Researcher: The target is a DUF1273 domain-containing protein from the Terrabacteria group: MGTCTFCGHSRIYGDYENAKQRCFAIVEELIYNNSIDCFLIGDYGSFDAIAAAVCLSLKKKYPHIQVCLVLPYYRPHLDEYDKERYAKFDSVITPGLENTPRRFRILKCNEYMADQADTVIAYVKYDGGAAKTLAYAQRRKKQIINIASERE

The starting binder is a nanobody: QVQLVESGGGLVQAGDSLRLSCAASGLTFDTVVMGWFRQAPGREREFVASIRLNFGPTYGTDSVKGRFAISRDNAKNTMYLQMNSLKPEDTAVYYCAAALRGTKFLEYNYWGQGTQVTVSS

Backbone model:
């Protein structure tokens, strides 16, 4: 048993369906061959949306896996859209970032997810927030699978 | 060495509640999940529920869904199974178990001695 998280760009230019198909294949391999049973997913941008769609789809085939949404803030008052969307996950986790300046909360939330994970599936081509999170995961000696590379 | 000791079993009536405890010692960073299993006479051991030790996501099997709740006291290294609306088919020896990182689902590494739960009609 182990934990996987995701680290990727908020926008994916012209590669969305390929990234989703690659992500699906790798997540299924991690479930079947690497005994990964917990997935930590952020709520920010295109790759997080891919990760959520992939993991929630695979939960239908592998009902024992836990698909967890991780949020940078506690949200005491959710609108009906967010309540319905969050209900699809097995749990919603807030890592207690109330003392973190607002401009860093997404970054620190991503670092929290990387710290909890054994494996990180990445979609990182460019500099930016995702690249900083990937570098953090590398310094923490996590297993990295970057699907934006051509080394598949 | 990881050691697990169950307590709280006993004889109860159908519809009653019971709380099992699992005292754990020797947990390491590599111990990632704890769970409850049960075995009735002449049957295979079955998974009941599990909890992750780092951030607490829980999973329970369909047969106990909505009736049993797993929880953990992080300060005491103790896991609990709250069993509500007990039925005679819940009669079994209940085992606490712990799994290391990389272990396959249902193939736990450490096991307690078990505690008997008997539910009379």
């Amino acid at each position: 048993m182990g934990t996987c998280t995701f680290c990727g760009h908020s926008r994916i230019y012209g590669d969305y369906e390929n990234a989703k198909q690659r992500c699906f294949a790798i997540v299924e391999e991690l479930i079947y061959n690497n005994s990964i049973d917990c997935f930590l997913i952020g709520d920010y941008g295109s790759f997080d949306a891919i990760a959520a769609a992939v993991c929630l789809s695979l939960k239908k085939k592998y009902p024992h896996i836990q698909v967890c949404l991780v949020l940078p803030y506690y949200r005491p008052h959710l609108d009906e859209y967010d309540k319905e969307r969050y209900a699809k996950f097995d749990s919603v986790i807030t890592p207690g970032l109330e003392n973190t300046p607002r401009r860093f909360r997404i970054l620190k939330c991503n670092e929290y997810m990387a710290d909890q994970a054994d494996t990180v599936i990445a979609y990182v081509k460019y500099d930016g927030g995702a690249a900083k999170t990937l570098a953090y995961a590398q310094r923490r000696k996590k297993q990295i699978i970057n699907i934006a590379s051509e080394r598949e | 060495q990881v050691q697990l000791v169950e307590s709280g079993g006993g004889l109860v009536q159908a519809g009653d509640s019971l709380r099992l405890s699992c005292a754990a010692s020797g947990l390491t960073f590599d111990t990632v999940v704890m769970g409850w299993f049960r075995q009735a006479p002449g049957r295979e051991r079955e998974f009941v529920a599990s909890i992750r030790l780092n951030f607490g996501p829980t999973y329970g099997t369909d047969s106990v869904k909505g009736r049993f709740a797993i929880s953990r006291d992080n300060a005491k290294n103790t896991m609990y199974l709250q069993m509500n609306s007990l039925k005679p088919e819940d009669t079994a020896v209940y085992y606490c178990a712990a799994a290391l990182r990389g272990t396959k689902f249902l193939e736990y590494n450490y096991w307690g001695q078990g505690t008997q739960v008997t539910v009379s009609s």

Where do they meet?

Modeller: Numbering each chain sequentially, rather than by an antibody scheme, the site spans target strand residues Cys38, Leu40, Gln66 and Ile93, loop residues Met1, Asp37, His64 and Asp118, and helical Gln116. The binder's CDR2 covers the strands, CDR3 reaches the loops, and CDR1 touches target Met1. All structures and effects discussed here are computed predictions, untested by experiment.

Researcher: How would you categorise the binder mutant Y59F with L100T?

Modeller: Affinity-reducing, by prediction. Binder Tyr59 rests against target Pro63, His64 and Gln66, while binder Leu100 grazes target Met1. The replacements remove a hydroxyl and shrink a hydrophobic side chain, but no reliable pose emerges to show which matters. The starting design remains the incumbent.

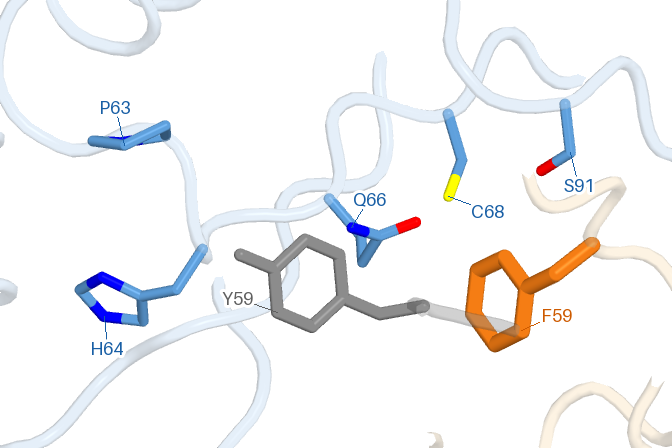
Y59F is overlaid on the earlier pose near target Pro63, His64 and Gln66, with the old side chain gray, the new one orange and target residues blue. Dashes in these pictures mark polar contacts in a single prediction; the text follows the consensus of the predictions, so the two can differ.

Researcher: Do T103D and Y108T impair binding?

Modeller: Yes, predicted binding is impaired. Both CDR3 residues hold target Met1, Thr103 by a backbone hydrogen bond and Tyr108 by packing. The mutant cannot be placed confidently; the added charge or the lost ring might unsettle that grip.

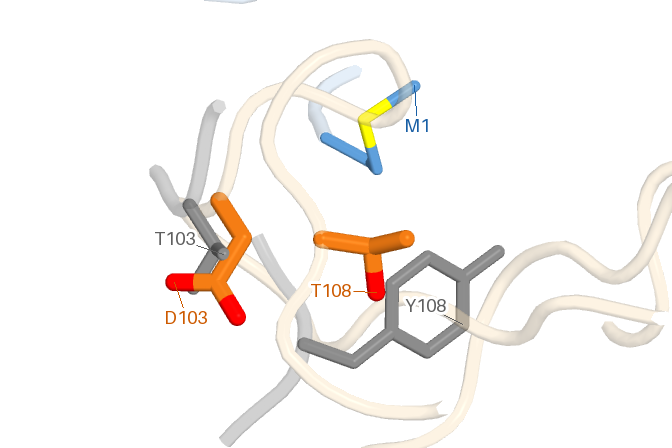
T103D and Y108T are shown with target Met1.

Researcher: Are F55H and Y59W harmful or helpful to the complex?

Modeller: Harmful, in the model. Binder Phe55 covers target Cys38, Leu40, Ile93 and Gln116, a largely hydrophobic patch. Histidine may be too polar there, or tryptophan too bulky beside target His64, though no dependable pose supports either idea.

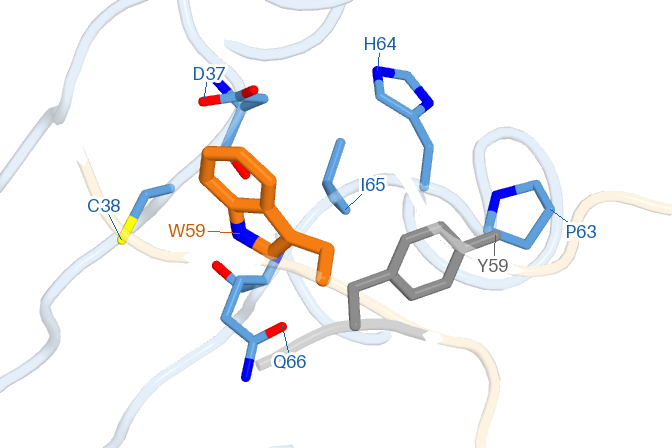
Y59W is shown near target Pro63, His64 and Gln66.

Researcher: Categorise R52K with Y59G.

Modeller: Affinity-reducing, as computed. Binder Arg52 forms a salt bridge with target Asp37 and leans on Cys38 next to it. Lysine keeps the charge with less reach, and glycine removes the ring at binder position 59. Either could explain why the placement becomes uncertain.

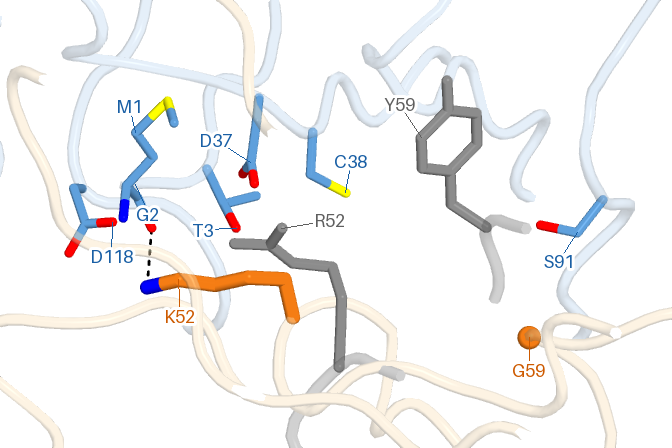
R52K and Y59G are shown with target Thr3, Asp37 and Cys38.

Researcher: Does Y59H with F105V impair binding?

Modeller: Yes, binding is expected to weaken. Binder Tyr59 and Phe105 both lie against target His64, and smaller side chains may cover it poorly. The mutant's own contacts are unresolved.

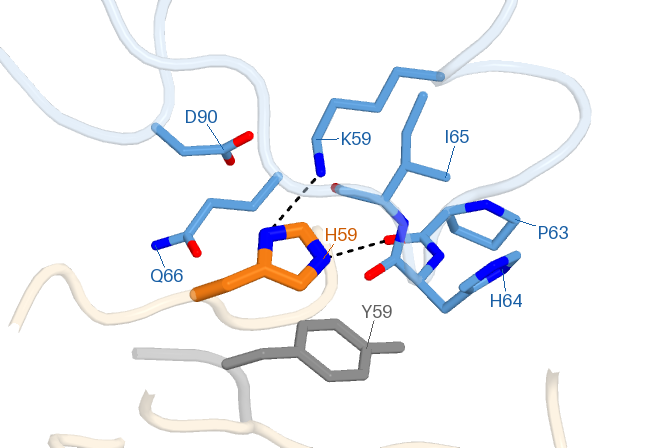
Y59H is shown beside target Pro63, His64 and Gln66.

Researcher: Is F55M with R101K harmful or helpful?

Modeller: Helpful, by prediction, and it becomes the incumbent. Binder Met55 keeps only target Ile93 from phenylalanine's patch, while binder Lys101 retains the salt bridge to target Asp118 without arginine's packing. The pose shifts: binder Phe47 meets target His64 as binder Tyr59 leaves it, and target Gln66 gains a backbone hydrogen bond with binder Ser50 and packing from binder Arg52. Flexible methionine may permit this rearrangement, but neither replacement can be credited alone.

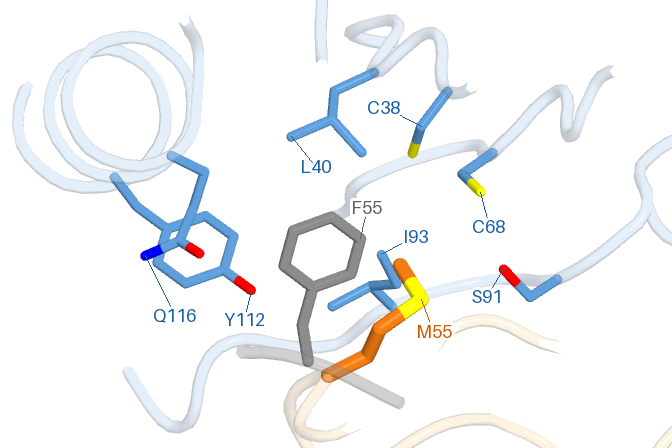
F55M is shown with target Cys38, Leu40, Ile93 and Gln116.

Researcher: Which category fits R52Q with A99S?

Modeller: Strongly affinity-reducing, in the model. In the incumbent, binder Arg52 pairs with target Asp37, hydrogen-bonds to target Thr3 and touches target Cys38 and Gln66. Binder Ala99 only brushes target Met1. Losing the charge seems the likelier cause, although the mutant has no trustworthy pose.

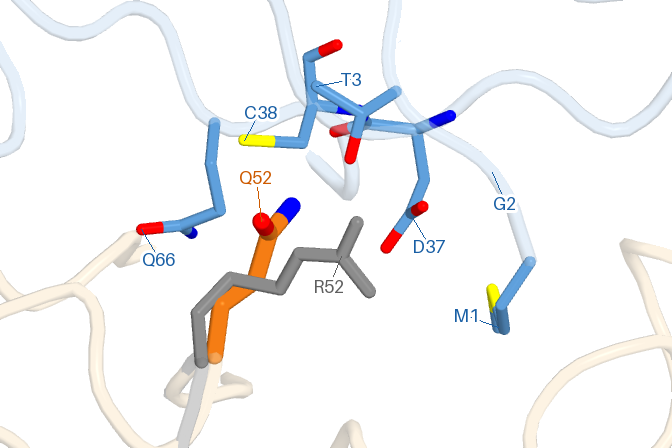
R52Q is overlaid on the earlier pose near target Thr3, Asp37, Cys38 and Gln66.

Researcher: Do V33L and T58S impair binding?

Modeller: Yes, predicted binding falls sharply. Binder Val33 contacts target Met1, and binder Thr58 contacts target Ile93. Leucine might crowd the former, while serine lacks a methyl group to offer the latter. The new arrangement is uncertain.

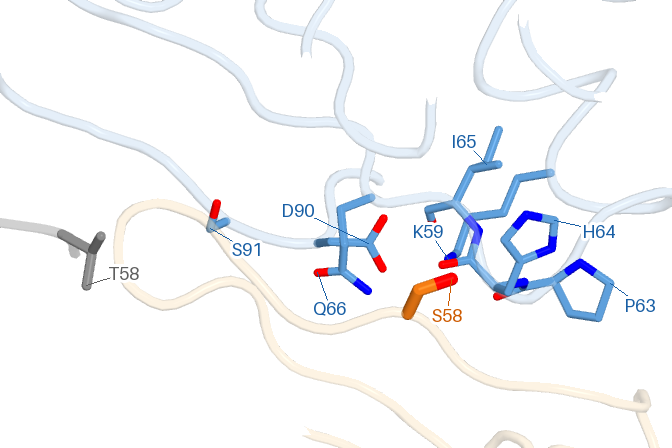
T58S is overlaid on the earlier pose with target His64, Gln66 and Ser91.

Researcher: Are F105Y and Y108L harmful or helpful?

Modeller: Very harmful, as modelled. Binder Phe105 sits against target His64, and binder Tyr108 against target Met1. No clear pose survives, perhaps because one contact cannot accommodate a hydroxyl or the other needs a broad ring.

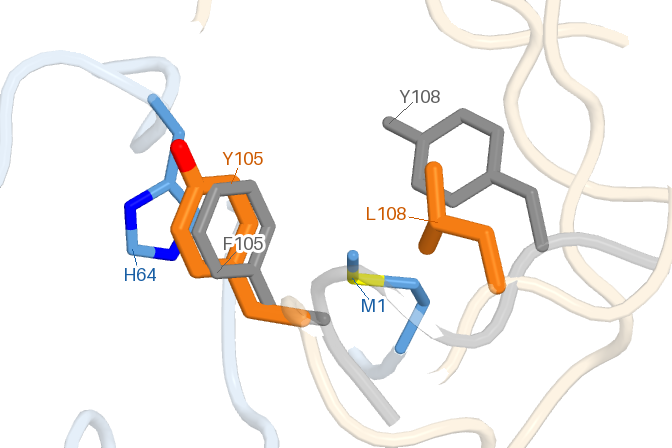
F105Y and Y108L are shown with target Met1 and His64.

Researcher: Categorise P57H with F105Q.

Modeller: Strongly affinity-reducing, by prediction. Binder Pro57 hydrogen-bonds through its backbone to target Thr94. Histidine could alter that backbone's shape, while glutamine removes the aromatic face beside target His64. Without a reliable pose, both remain conjecture.

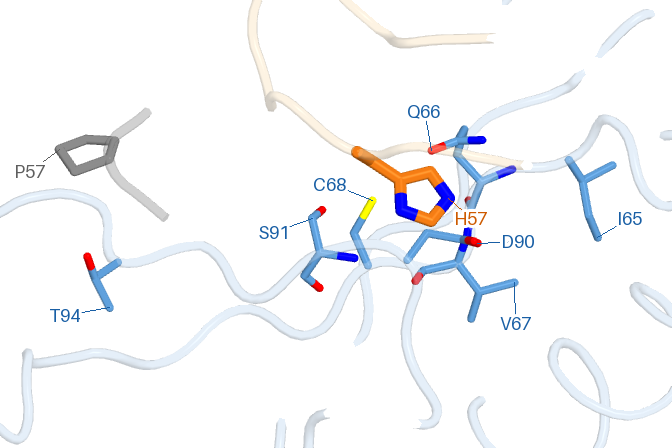
P57H is overlaid on the earlier pose near target Gln66, Ser91 and Thr94.

Researcher: Do P57T and Y59Q impair binding?

Modeller: No, they greatly improve predicted binding, giving a new incumbent. Beforehand, binder Pro57 bonds to target Thr94, and binder Tyr59 lies among target Tyr74, Arg75, Leu78, Tyr86, Val92 and Thr94. Afterwards the pose shifts: binder Thr57 rests on target Ile93, and binder Gln59 hydrogen-bonds to the target's His64 backbone and lies along its Gln66.

Binder Met55 gains target Leu40 and Gln116, and binder Lys101 adds packing against target Asp118. Binder Phe47, Ser50 and Arg52 lose their respective links to target His64, Gln66 and Thr3. Threonine's methyl plausibly suits isoleucine, and glutamine's amide an exposed backbone, but their contributions cannot be separated.

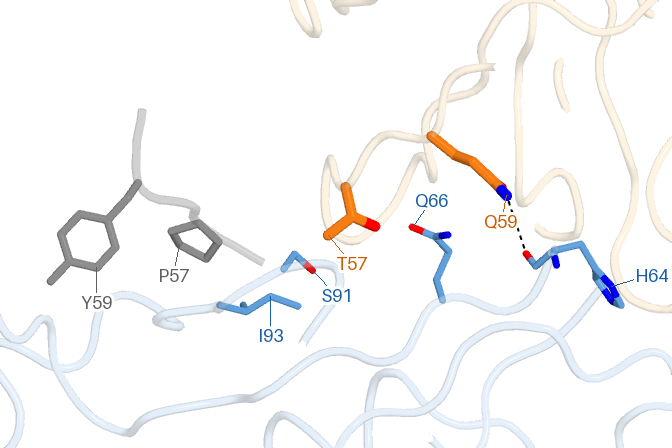
P57T and Y59Q are shown near target His64, Gln66 and Ile93, with the old binder overlaid on the new pose.

Researcher: Is K101G with Y108M harmful or helpful?

Modeller: Very harmful, as computed. Glycine cannot make binder Lys101's salt bridge to target Asp118, and methionine replaces the ring against target Met1. Either loss could account for the lack of a settled pose.

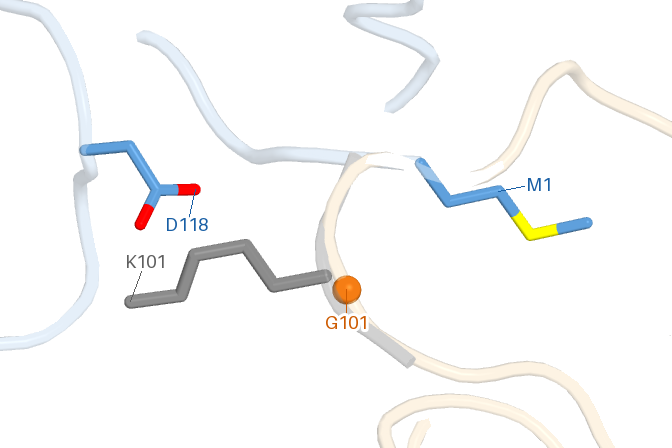
K101G is shown with target Met1 and Asp118.

Researcher: How would you categorise Q59I with K104Y?

Modeller: Strongly affinity-reducing, in the model. Binder Ile59 touches target His64, Gln66 and Asp90 but loses glutamine's hydrogen bond. Binder Tyr104 presses on target Ser35, which lysine only skims, and binder Thr57 gains a hydrogen bond to target Gln66 and contact with target Ser91. The lost bond may outweigh these gains, though the tyrosine could also be responsible.

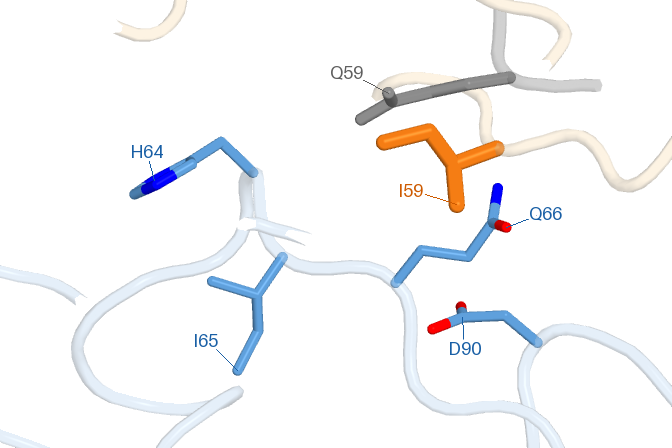
Q59I is shown beside target His64, Gln66 and Asp90.

Researcher: Do M55F and K101R impair binding?

Modeller: Yes, restoring these starting residues severely impairs predicted binding. Binder Phe55 keeps target Leu40 and Gln116 and adds target Thr3, Cys38 and Ile93, while binder Arg101 engages target Asp118 as lysine does. The contacts do not explain the decline.

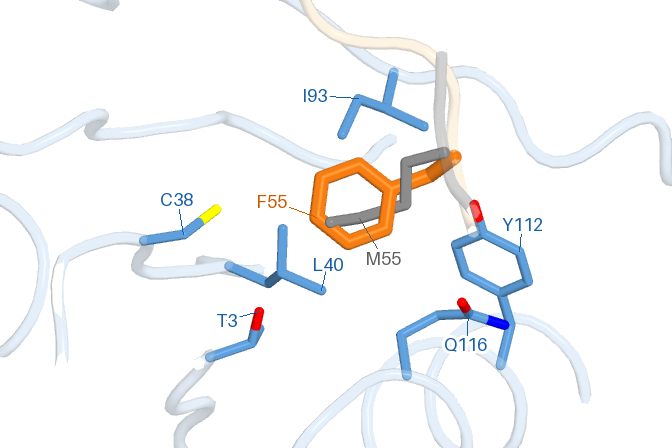
M55F is shown among target Thr3, Cys38, Leu40, Ile93 and Gln116.

Researcher: Are V32F and G102Y harmful or helpful?

Modeller: Very harmful, by prediction. Binder Val32 hardly reaches target Met1, whereas binder Gly102 makes a backbone-to-backbone hydrogen bond with it. Large rings may crowd the terminus or distort CDR3, and no convincing placement emerges.

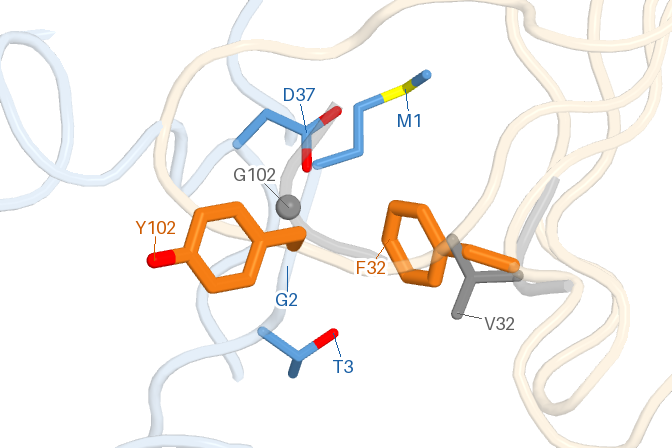
V32F and G102Y are overlaid on the earlier pose near target Met1, Gly2 and Thr3.

Researcher: Categorise K101F with F105Y.

Modeller: Strongly affinity-reducing, as modelled. Phenylalanine removes the charge facing target Asp118, and tyrosine adds a hydroxyl by target His64. The pose is undetermined. Both mutants containing F105Y fare badly, but neither isolates it.

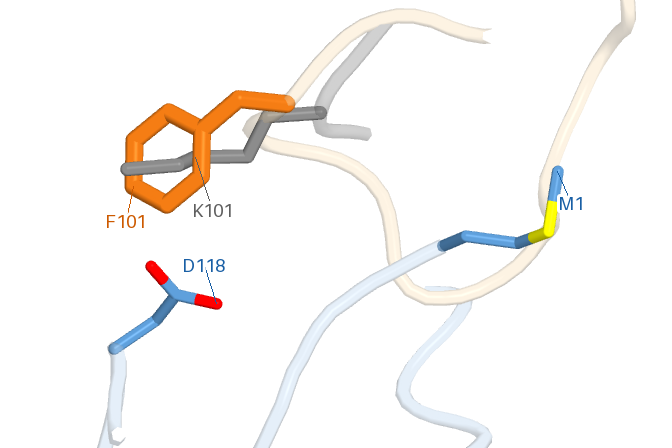
K101F is overlaid on the earlier pose with target Met1 and Asp118.

Researcher: Does R52T with F105S impair binding?

Modeller: Yes, binding is expected to suffer greatly. These short polar side chains probably replace neither binder Arg52's salt bridge to target Asp37 nor binder Phe105's cover over target His64. The mutant cannot be positioned reliably.

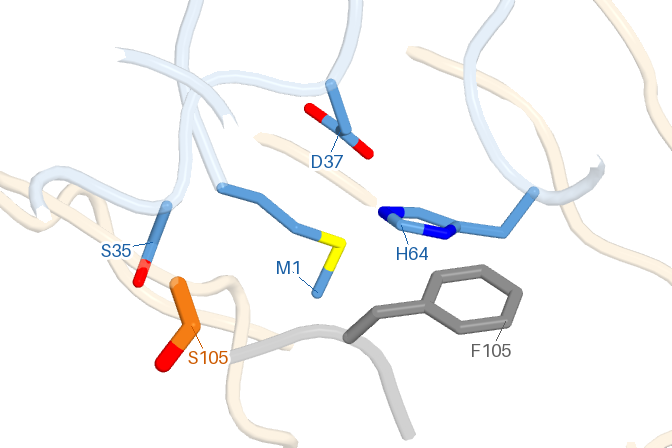
F105S is overlaid on the earlier pose near target Ser35, Asp37 and His64.

Researcher: Is L100R with K104R harmful or helpful?

Modeller: Very harmful, in the prediction. Binder Leu100 and Lys104 only graze target Met1, the latter also target Ser35, and the mutant lacks a credible pose. Such light contacts do not explain so large an effect.

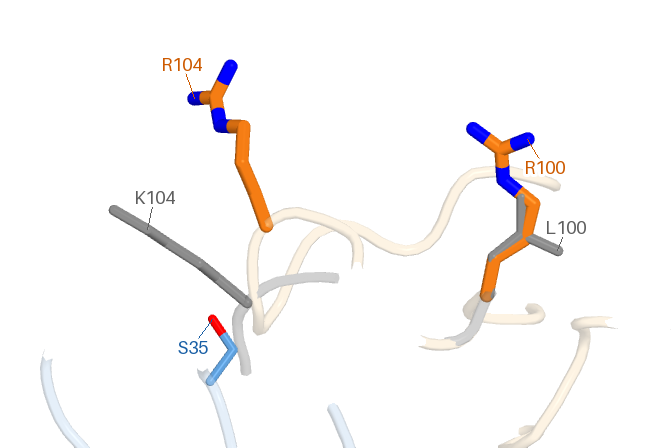
L100R and K104R are overlaid on the earlier pose beside target Ser35.

Researcher: Which design is best overall?

Modeller: The incumbent carrying F55M, P57T, Y59Q and R101K: QVQLVESGGGLVQAGDSLRLSCAASGLTFDTVVMGWFRQAPGREREFVASIRLNMGTTQGTDSVKGRFAISRDNAKNTMYLQMNSLKPEDTAVYYCAAALKGTKFLEYNYWGQGTQVTVSS

It is predicted to be far better than the start, with moderate confidence in its interface.

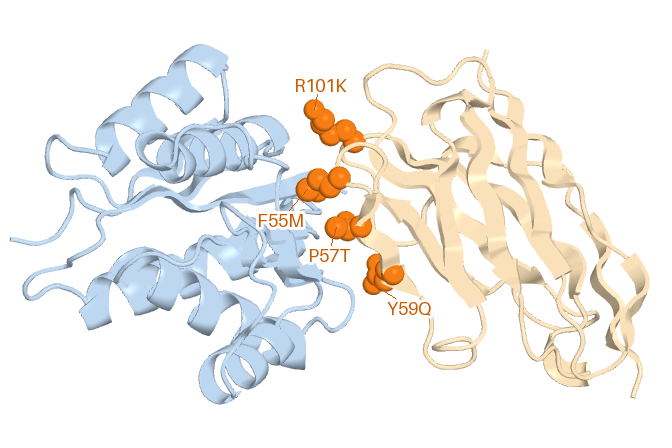
The whole final complex is shown with the target pale blue, the binder pale orange and the side chains that differ from the start as orange spheres.

Researcher: What does this target want from a binder?

Modeller: The predictions favor positive partners for its acidic residues: binder Arg52 for target Asp37, and binder Lys101 for target Asp118. They favor enclosing target Met1 with binder Val33, aromatic Tyr108 and the backbones of Gly102 and Thr103. In CDR2, they prefer flexible, hydrophobic Met55 against target Leu40 and Gln116, compact Thr57 against target Ile93, and Gln59's amide at the backbone of target His64, a residue that binder Phe105 also covers.

They disfavor removing those charges, shrinking the CDR3 aromatics, adding bulk near target Met1, and trading a hydrogen bond for more packing. Since the replacements come in pairs, each preference at a single position remains an inference.